The starting design is a 67-residue minibinder that lays two helices and their connecting loop against a RimJ/RimL family protein N-acetyltransferase from Chloroflexota.

Target sequence: MFSHRIGEDTELRFHHERHADELFVLVDRNRAYLRKWFPWLDGTVTADDGRGLIKVLLESFGRGELPLLGIWHLGKLVGTVGFTRVNSSNTAAKIGCWISEDQQGKGLITRACTAMIAYGFNELDNNRIVIRTAVDNLPSRAVPECLGFTYEGTECQSEWHYDHFKDVAAYSMLADEWRNLEQS

Starting design: MSRDEHIEIVALIADKVDDKMSDMKKVNKFIMSLWDNATEEEVKRVKELLKTKEGRKELLKGIREAR

Predicted starting complex, target first:
Amino acid sequence: MFSHRIGEDTELRFHHERHADELFVLVDRNRAYLRKWFPWLDGTVTADDGRGLIKVLLESFGRGELPLLGIWHLGKLVGTVGFTRVNSSNTAAKIGCWISEDQQGKGLITRACTAMIAYGFNELDNNRIVIRTAVDNLPSRAVPECLGFTYEGTECQSEWHYDHFKDVAAYSMLADEWRNLEQS
Amino acid sequence: MSRDEHIEIVALIADKVDDKMSDMKKVNKFIMSLWDNATEEEVKRVKELLKTKEGRKELLKGIREAR
Repeated sequence: MFSHRIGEDTELRFHHERHADELFVLVDRNRAYLRKWFPWLDGTVTADDGRGLIKVLLESFGRGELPLLGIWHLGKLVGTVGFTRVNSSNTAAKIGCWISEDQQGKGLITRACTAMIAYGFNELDNNRIVIRTAVDNLPSRAVPECLGFTYEGTECQSEWHYDHFKDVAAYSMLADEWRNLEQS
Repeated sequence: MSRDEHIEIVALIADKVDDKMSDMKKVNKFIMSLWDNATEEEVKRVKELLKTKEGRKELLKGIREAR
């Protein structure tokens, strides 16, 4: 199985259909929390929706899309990380990441994002990586800020969220900036 | 190759053939070539290789050595 260790007890793993039920349970247990920040949640209602999602992710990877990976901590699936949009003409990608509410404050998101950023720059030759999050999601904003991303501004009403628009904070990292940070 | 066959091959390669995240770009290229260009006989050969440990090792070597 494609995997990458990001700590003694933590690894990123490729999603597999045999874990569809575990992924659904993870989403369902965190539904109120995830619905606050992510617009896709109402489409994941049953375990069959979880299997359907994994099938779509596998198909997308097989057609050249970037991988979405599970975050595994202490042998349990606790979140996801990956590229949620790729613009190969502009050598740019967007990273999305979330983790179970009860697993926050352990540095897992930062370590998972660092691994995906390194992959995007070093293996995919991306020039630009973006993190976008709601302006009022302060914990999520702390991630690109901690990683040294440049705040590019607020994208007014740029995301439809079930029944209203949200303002989005946009953060970026350039390949040359990343290489400089790795040297320090 | 059918969509379901393609998805099954992706899942098997990612699960059983290759375990290094640094190979994902080469795996993408290989899988895309199966979807875009492979003959029915080439797809059968890949599915046959996936059945055994020795076949999976041979397939991994080919993926890693591809341009």

The binder's first helix runs along target K55, L58 and E59, its loop follows the target's N-terminus, and its second helix covers target F2, F61 and Y119. All structures and binding effects described here are computed predictions rather than measurements.

## Round 1: M21K

With M21K, predicted affinity falls sharply from that of the starting design, the initial running best. The methionine at the beginning of the second helix rests against target H4 and Y119, whereas the lysine variant cannot be placed reliably on the target. This ring-lined site probably tolerates a charge poorly.

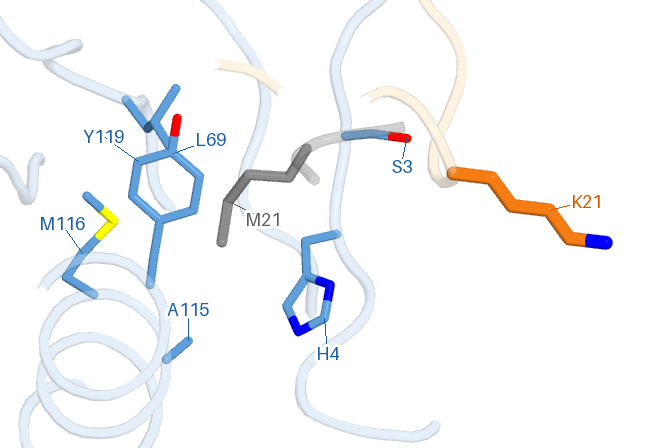
M21K, overlaid on the earlier pose near target H4, M116 and Y119, with the old side chain gray, the new one orange and target residues blue. Only one of the repeated predictions is pictured each time, with dashes for its possible hydrogen bonds; the text goes by what most predictions agree on, which may be fewer bonds.

## Round 2: N28M

N28M helps predicted binding and becomes the running best. Midway along the second helix, asparagine hydrogen-bonds to the backbone of target F61. Methionine gives up that bond but keeps contact with target F61 and G64 and reaches E65 and L66, so broader packing may repay the loss.

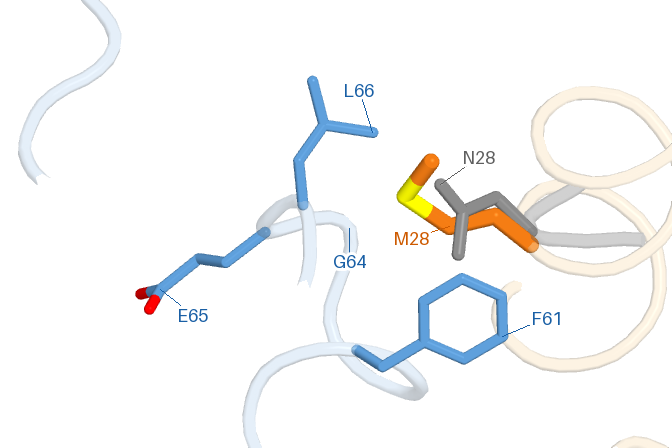
N28M beside target F61, G64, E65 and L66.

## Round 3: I31L

The I31L variant is predicted to bind far more strongly and is carried forward. Both isomers touch target F61 and G62, but binder M32 now gains a backbone hydrogen bond to target G62, and binder D4 forms a salt bridge with target K55. Leucine branches farther from the backbone and suits helices better, which may let the second helix settle more snugly.

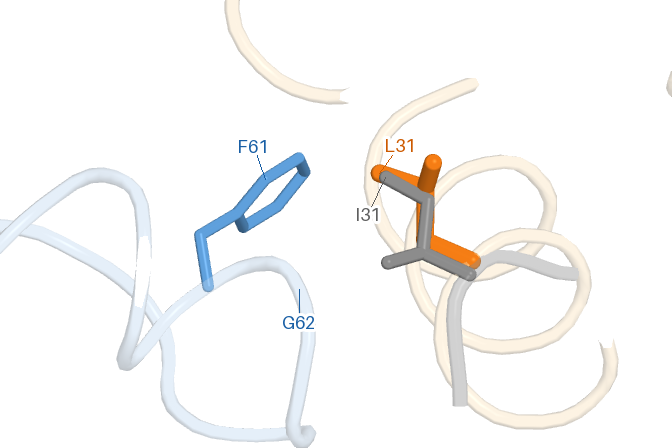
I31L against target F61 and G62.

## Round 4: D18I/M28F

The binder bearing D18I/M28F falls far below the running best in the predictions. In the loop, isoleucine extends the aspartate's contact with target F2 to F14 and F61, while phenylalanine loses methionine's reach to target E65 and L66. Binder A14 and D15 also lose backbone hydrogen bonds to the target's N-terminus. Either mutation could be responsible.

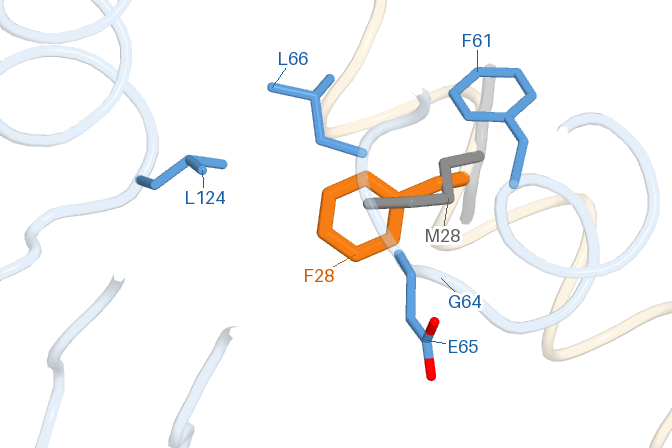
M28F with target F61, G64, E65 and L66.

## Round 5: D19F

The predicted outcome of D19F is an improvement, and the mutation is kept. The loop aspartate offers a backbone hydrogen bond to target S3, whereas phenylalanine lies against target F2 and F14, and binder V17 gains a backbone bond to target F2. An uncharged ring plausibly suits this aromatic patch better than a carboxylate.

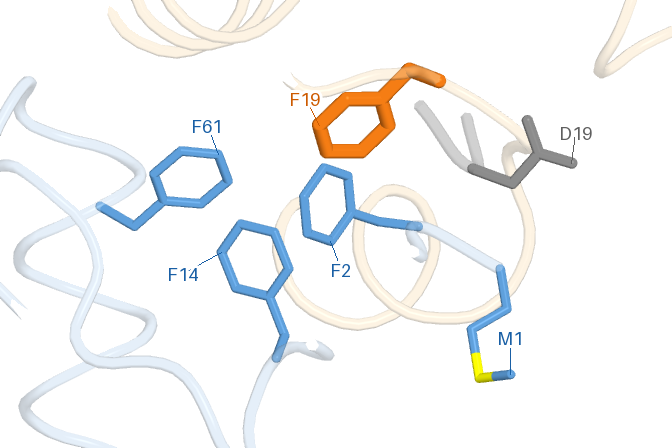
D19F among target M1, F2, F14 and F61.

## Round 6: S22A

S22A has no net effect on modelled binding and is set aside. Serine and alanine both merely graze target E123 from the second helix, so the hydroxyl appears dispensable.

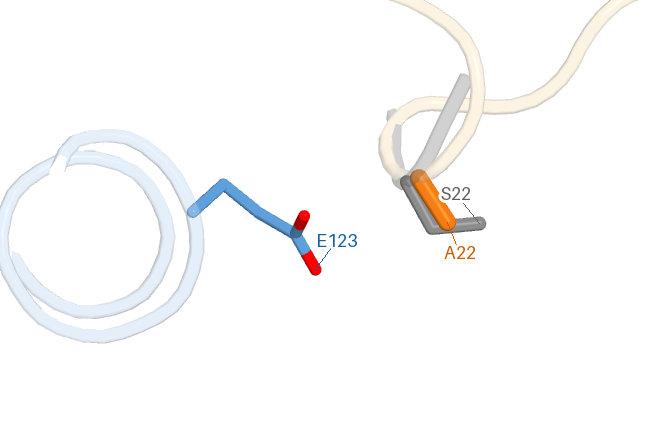
S22A near target E123.

## Round 7: F19Y

Predicted affinity decreases following F19Y. The loop's ring still meets target F2 and F14, but binder A14 loses its backbone bond to target F2, and binder D4 and I7 lose contact with target K55. The added hydroxyl may fit the nonpolar patch poorly and shift the first helix.

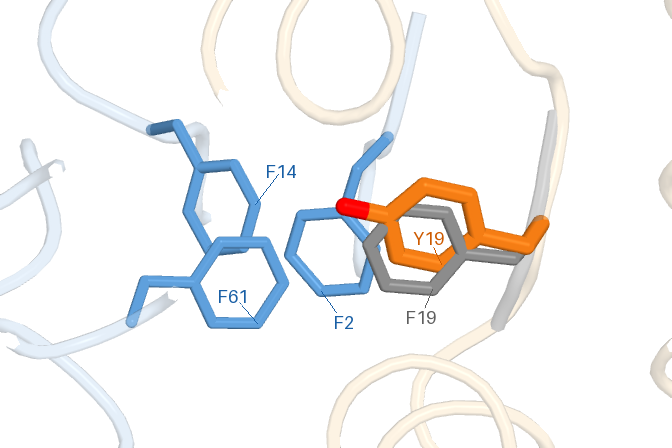
F19Y beside target F2, F14 and F61.

## Round 8: V27A

V27A leaves predicted binding about where it is and is not adopted. Shortening this second-helix side chain nearly removes its contact with target F61. Binder F19 now reaches that ring and may compensate.

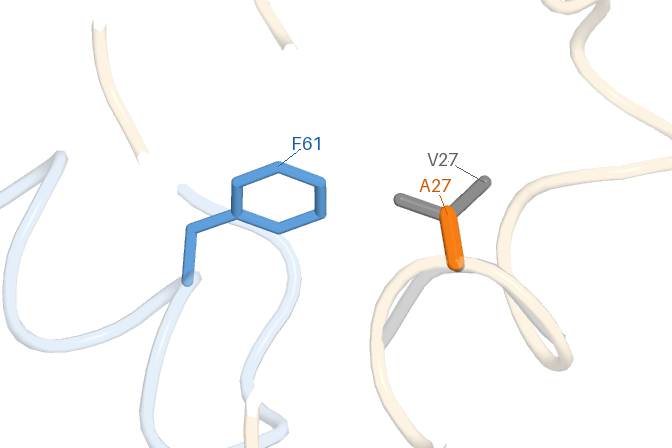
V27A next to target F61.

## Round 9: H6Q/A11W

The H6Q/A11W variant is expected to bind far less strongly than the running best. In the first helix, glutamine fails to hold the histidine's contact with target G62, and tryptophan presses on target E17 and L58 where alanine only brushes H16 and L58. Binder V10 also leaves target G62. The bulky ring may displace the helix, but the two mutations cannot be separated.

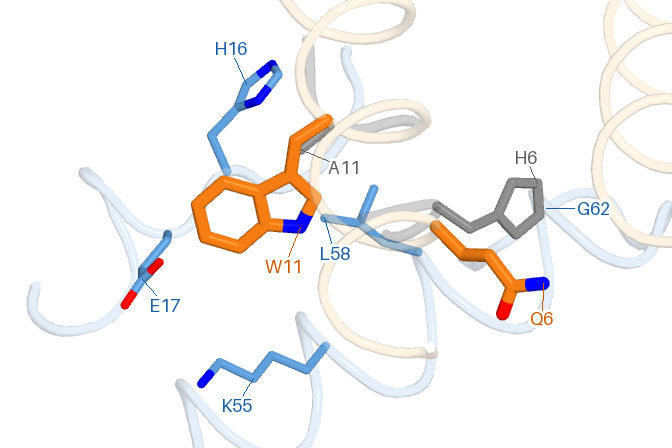
H6Q/A11W with target H16, E17, L58 and G62.

## Round 10: D4E

The binder bearing D4E performs like the running best in the predictions, and aspartate stays. The salt bridge from the start of the first helix to target K55 disappears, with no lasting contact in its place, suggesting that this ion pair contributes little.

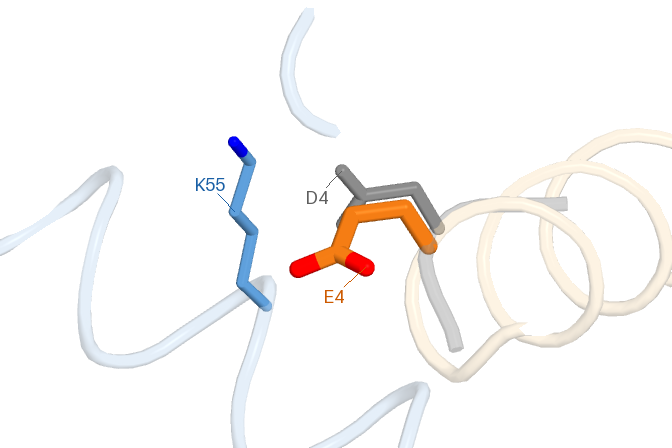
D4E near target K55.

## Round 11: A14E

The modelled outcome of A14E is a loss. At the end of the first helix, glutamate keeps alanine's backbone bond to target F2 and its contact with target F14, and adds target L58. Those nonpolar neighbors offer no countercharge, so the cost is probably that of taking a carboxylate out of water.

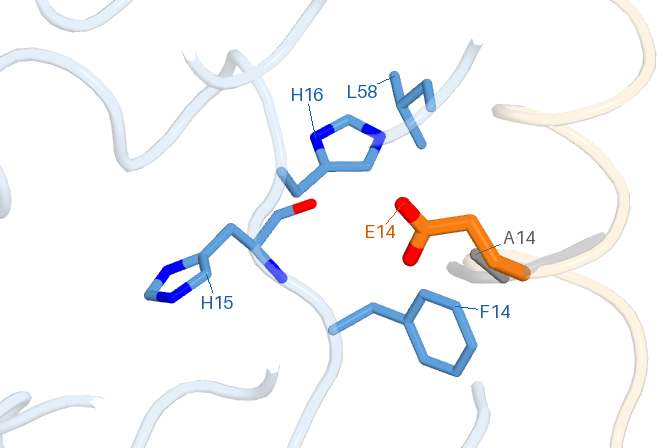
A14E among target F14, H16 and L58.

## Round 12: V17N

V17N impairs predicted binding. Both loop residues make the same backbone hydrogen bond to target F2, so the contacts do not explain the decline.

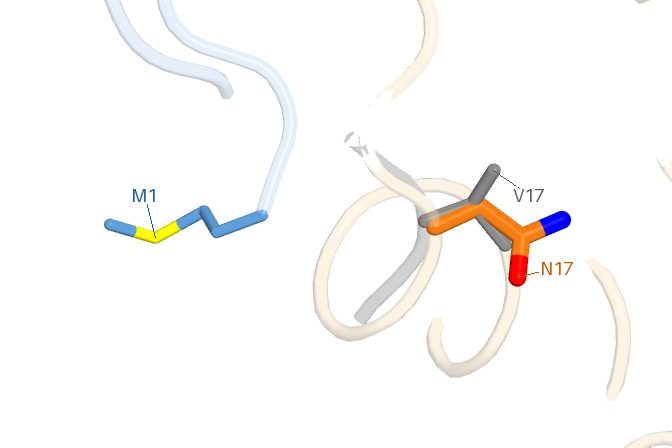
V17N near target M1.

## Round 13: D15T/L31S

Computed affinity decreases following D15T/L31S. Threonine stays against target H16 but loses the aspartate's salt bridge to target R18 and its backbone bond to M1. Serine keeps target G62 but is too short to reach F61. Both helices give up something, and either loss could matter.

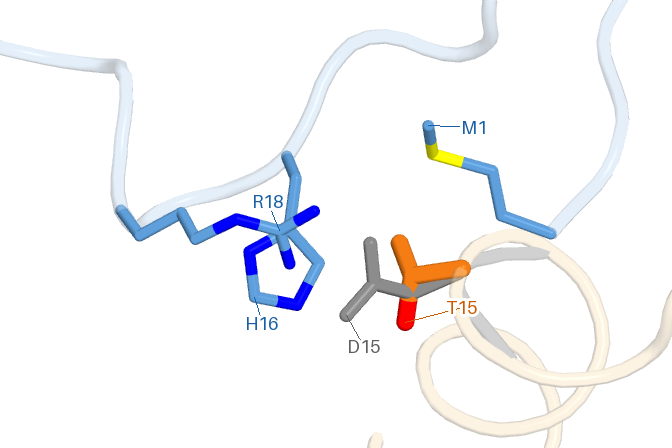
D15T with target M1, H16 and R18.

## Round 14: A14L/M28N

A14L/M28N helps predicted binding, and both mutations enter the running best. Leucine keeps the backbone bond to target F2 and contact with target F14 while reaching F61, adding bulk without glutamate's charge. The restored asparagine trades contact with target E65 for its hydrogen bond to the F61 backbone, and binder K25 regains a backbone bond to target Y119. Since methionine beat asparagine earlier, leucine is a plausible source of the gain, but it is not tested alone.

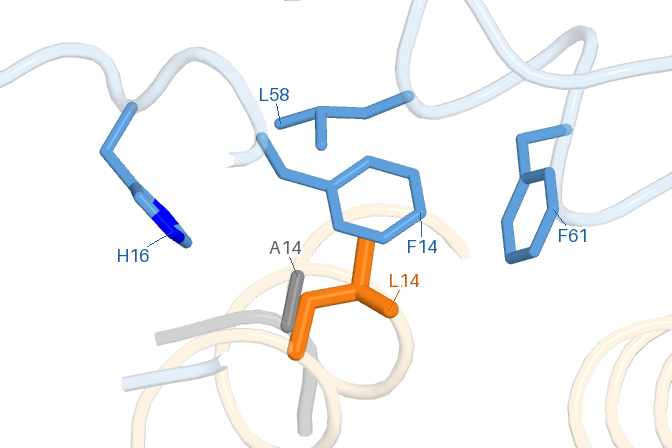
A14L among target F14, H16, L58 and F61.

## Round 15: D18E/L31Y

The D18E/L31Y variant is predicted to bind far more weakly. Glutamate loses the loop aspartate's faint contact with target M1. Tyrosine still touches target F61 and G62, but the backbone bonds from binder M32 to target G62 and from binder K25 to target Y119 vanish. The large ring may lever the second helix away, though this round alone cannot assign the loss.

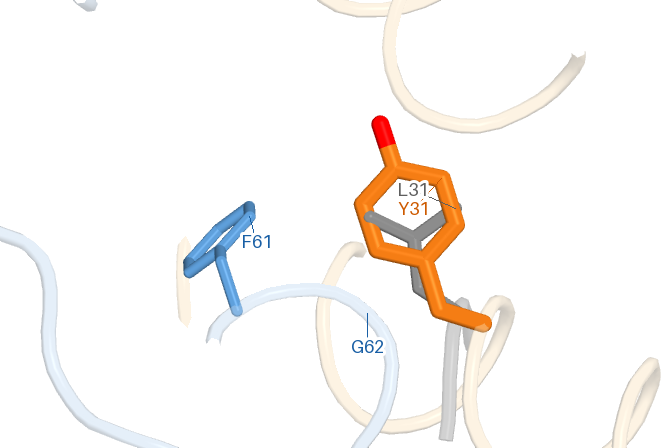
L31Y against target F61 and G62.

## Round 16: K25N

With K25N, modelled performance matches the running best, and lysine remains. Asparagine preserves the backbone bond to target Y119 and contact with target L124, adding packing against Y119 and a hydrogen bond to the E123 backbone. Such a bond may do little more than replace one with water.

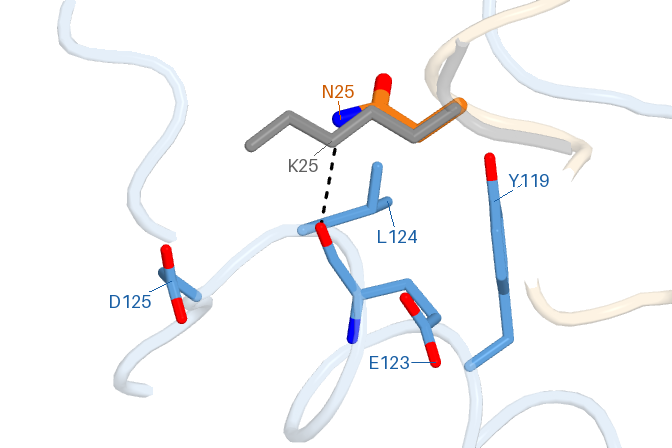
K25N with target Y119, E123, L124 and D125.

## Round 17: M32R

M32R brings no change in predicted engagement and is not kept. Arginine preserves the backbone bond to target G62 and lies along target R63 and G64 as methionine does. A long, flexible side chain seems to serve here, charged or not.

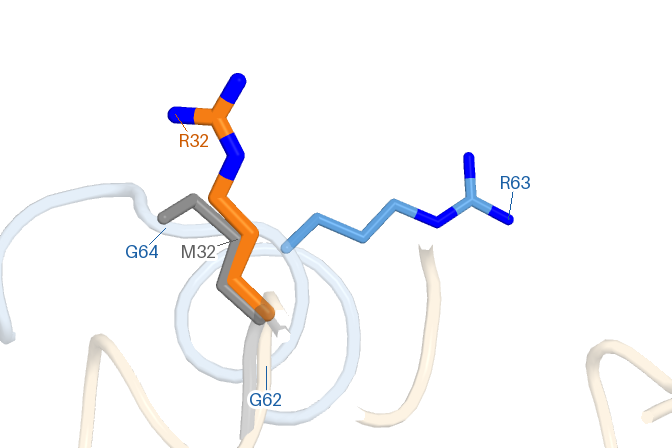
M32R beside target G62, R63 and G64.

## Round 18: D18E

D18E alone has no net effect on computed binding and is left out. Losing the loop's marginal contact with target M1 appears harmless, which points to L31Y as the main cause of the large decline in round 15.

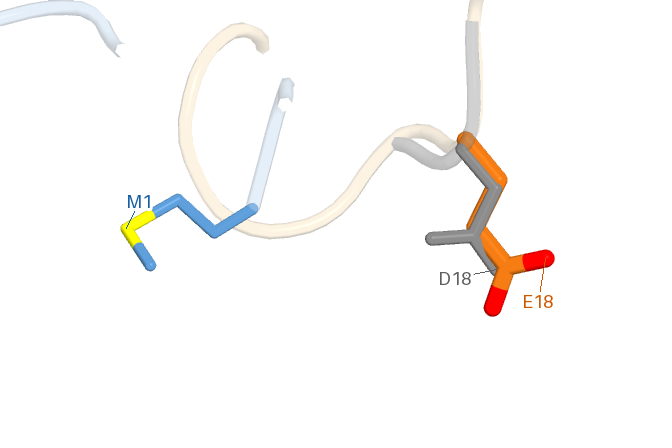
D18E near target M1.

## The final design

The best design overall carries A14L/D19F/I31L, with position 28 back at asparagine. It has a confidently modelled interface and is predicted to bind far better than the starting design.

Final design: MSRDEHIEIVALILDKVDFKMSDMKKVNKFLMSLWDNATEEEVKRVKELLKTKEGRKELLKGIREAR

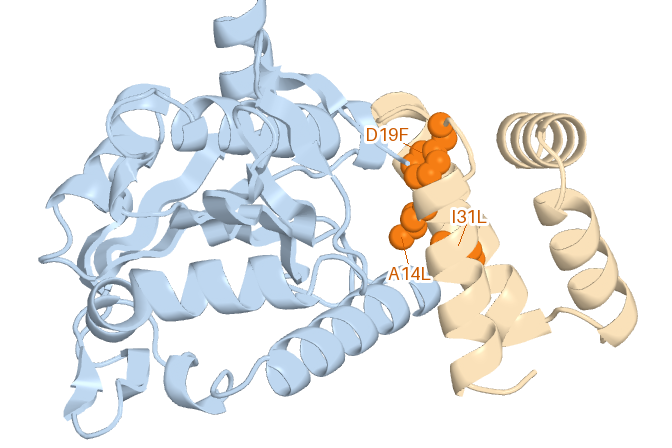
The final complex, with the target pale blue, the binder pale orange and side chains that differ from the start as orange spheres.

## What this target wants

The predictions favor nonpolar side chains over the aromatic patch of target F2, F14 and F61. On the binder, that means phenylalanine at 19, leucine at 31 and probably leucine at 14, around M24, which is never varied. Methionine at 21 extends this surface to target H4 and Y119.

The favored design also holds backbone hydrogen bonds from binder L14, D15, K25 and M32 to target F2, M1, Y119 and G62, respectively, and keeps the salt bridge from binder D15 to target R18. Binder position 28 accommodates either methionine's reach or asparagine's hydrogen bond, while positions 4, 18, 22, 25, 27 and 32 each accept the single substitution tried.

The predictions disfavor lysine at binder position 21, glutamate at 14, asparagine at 17, and tyrosine at 19 or 31. Isoleucine at 18, phenylalanine at 28, glutamine at 6, tryptophan at 11, threonine at 15 and serine at 31 appear only in losing pairs, so their individual costs remain uncertain.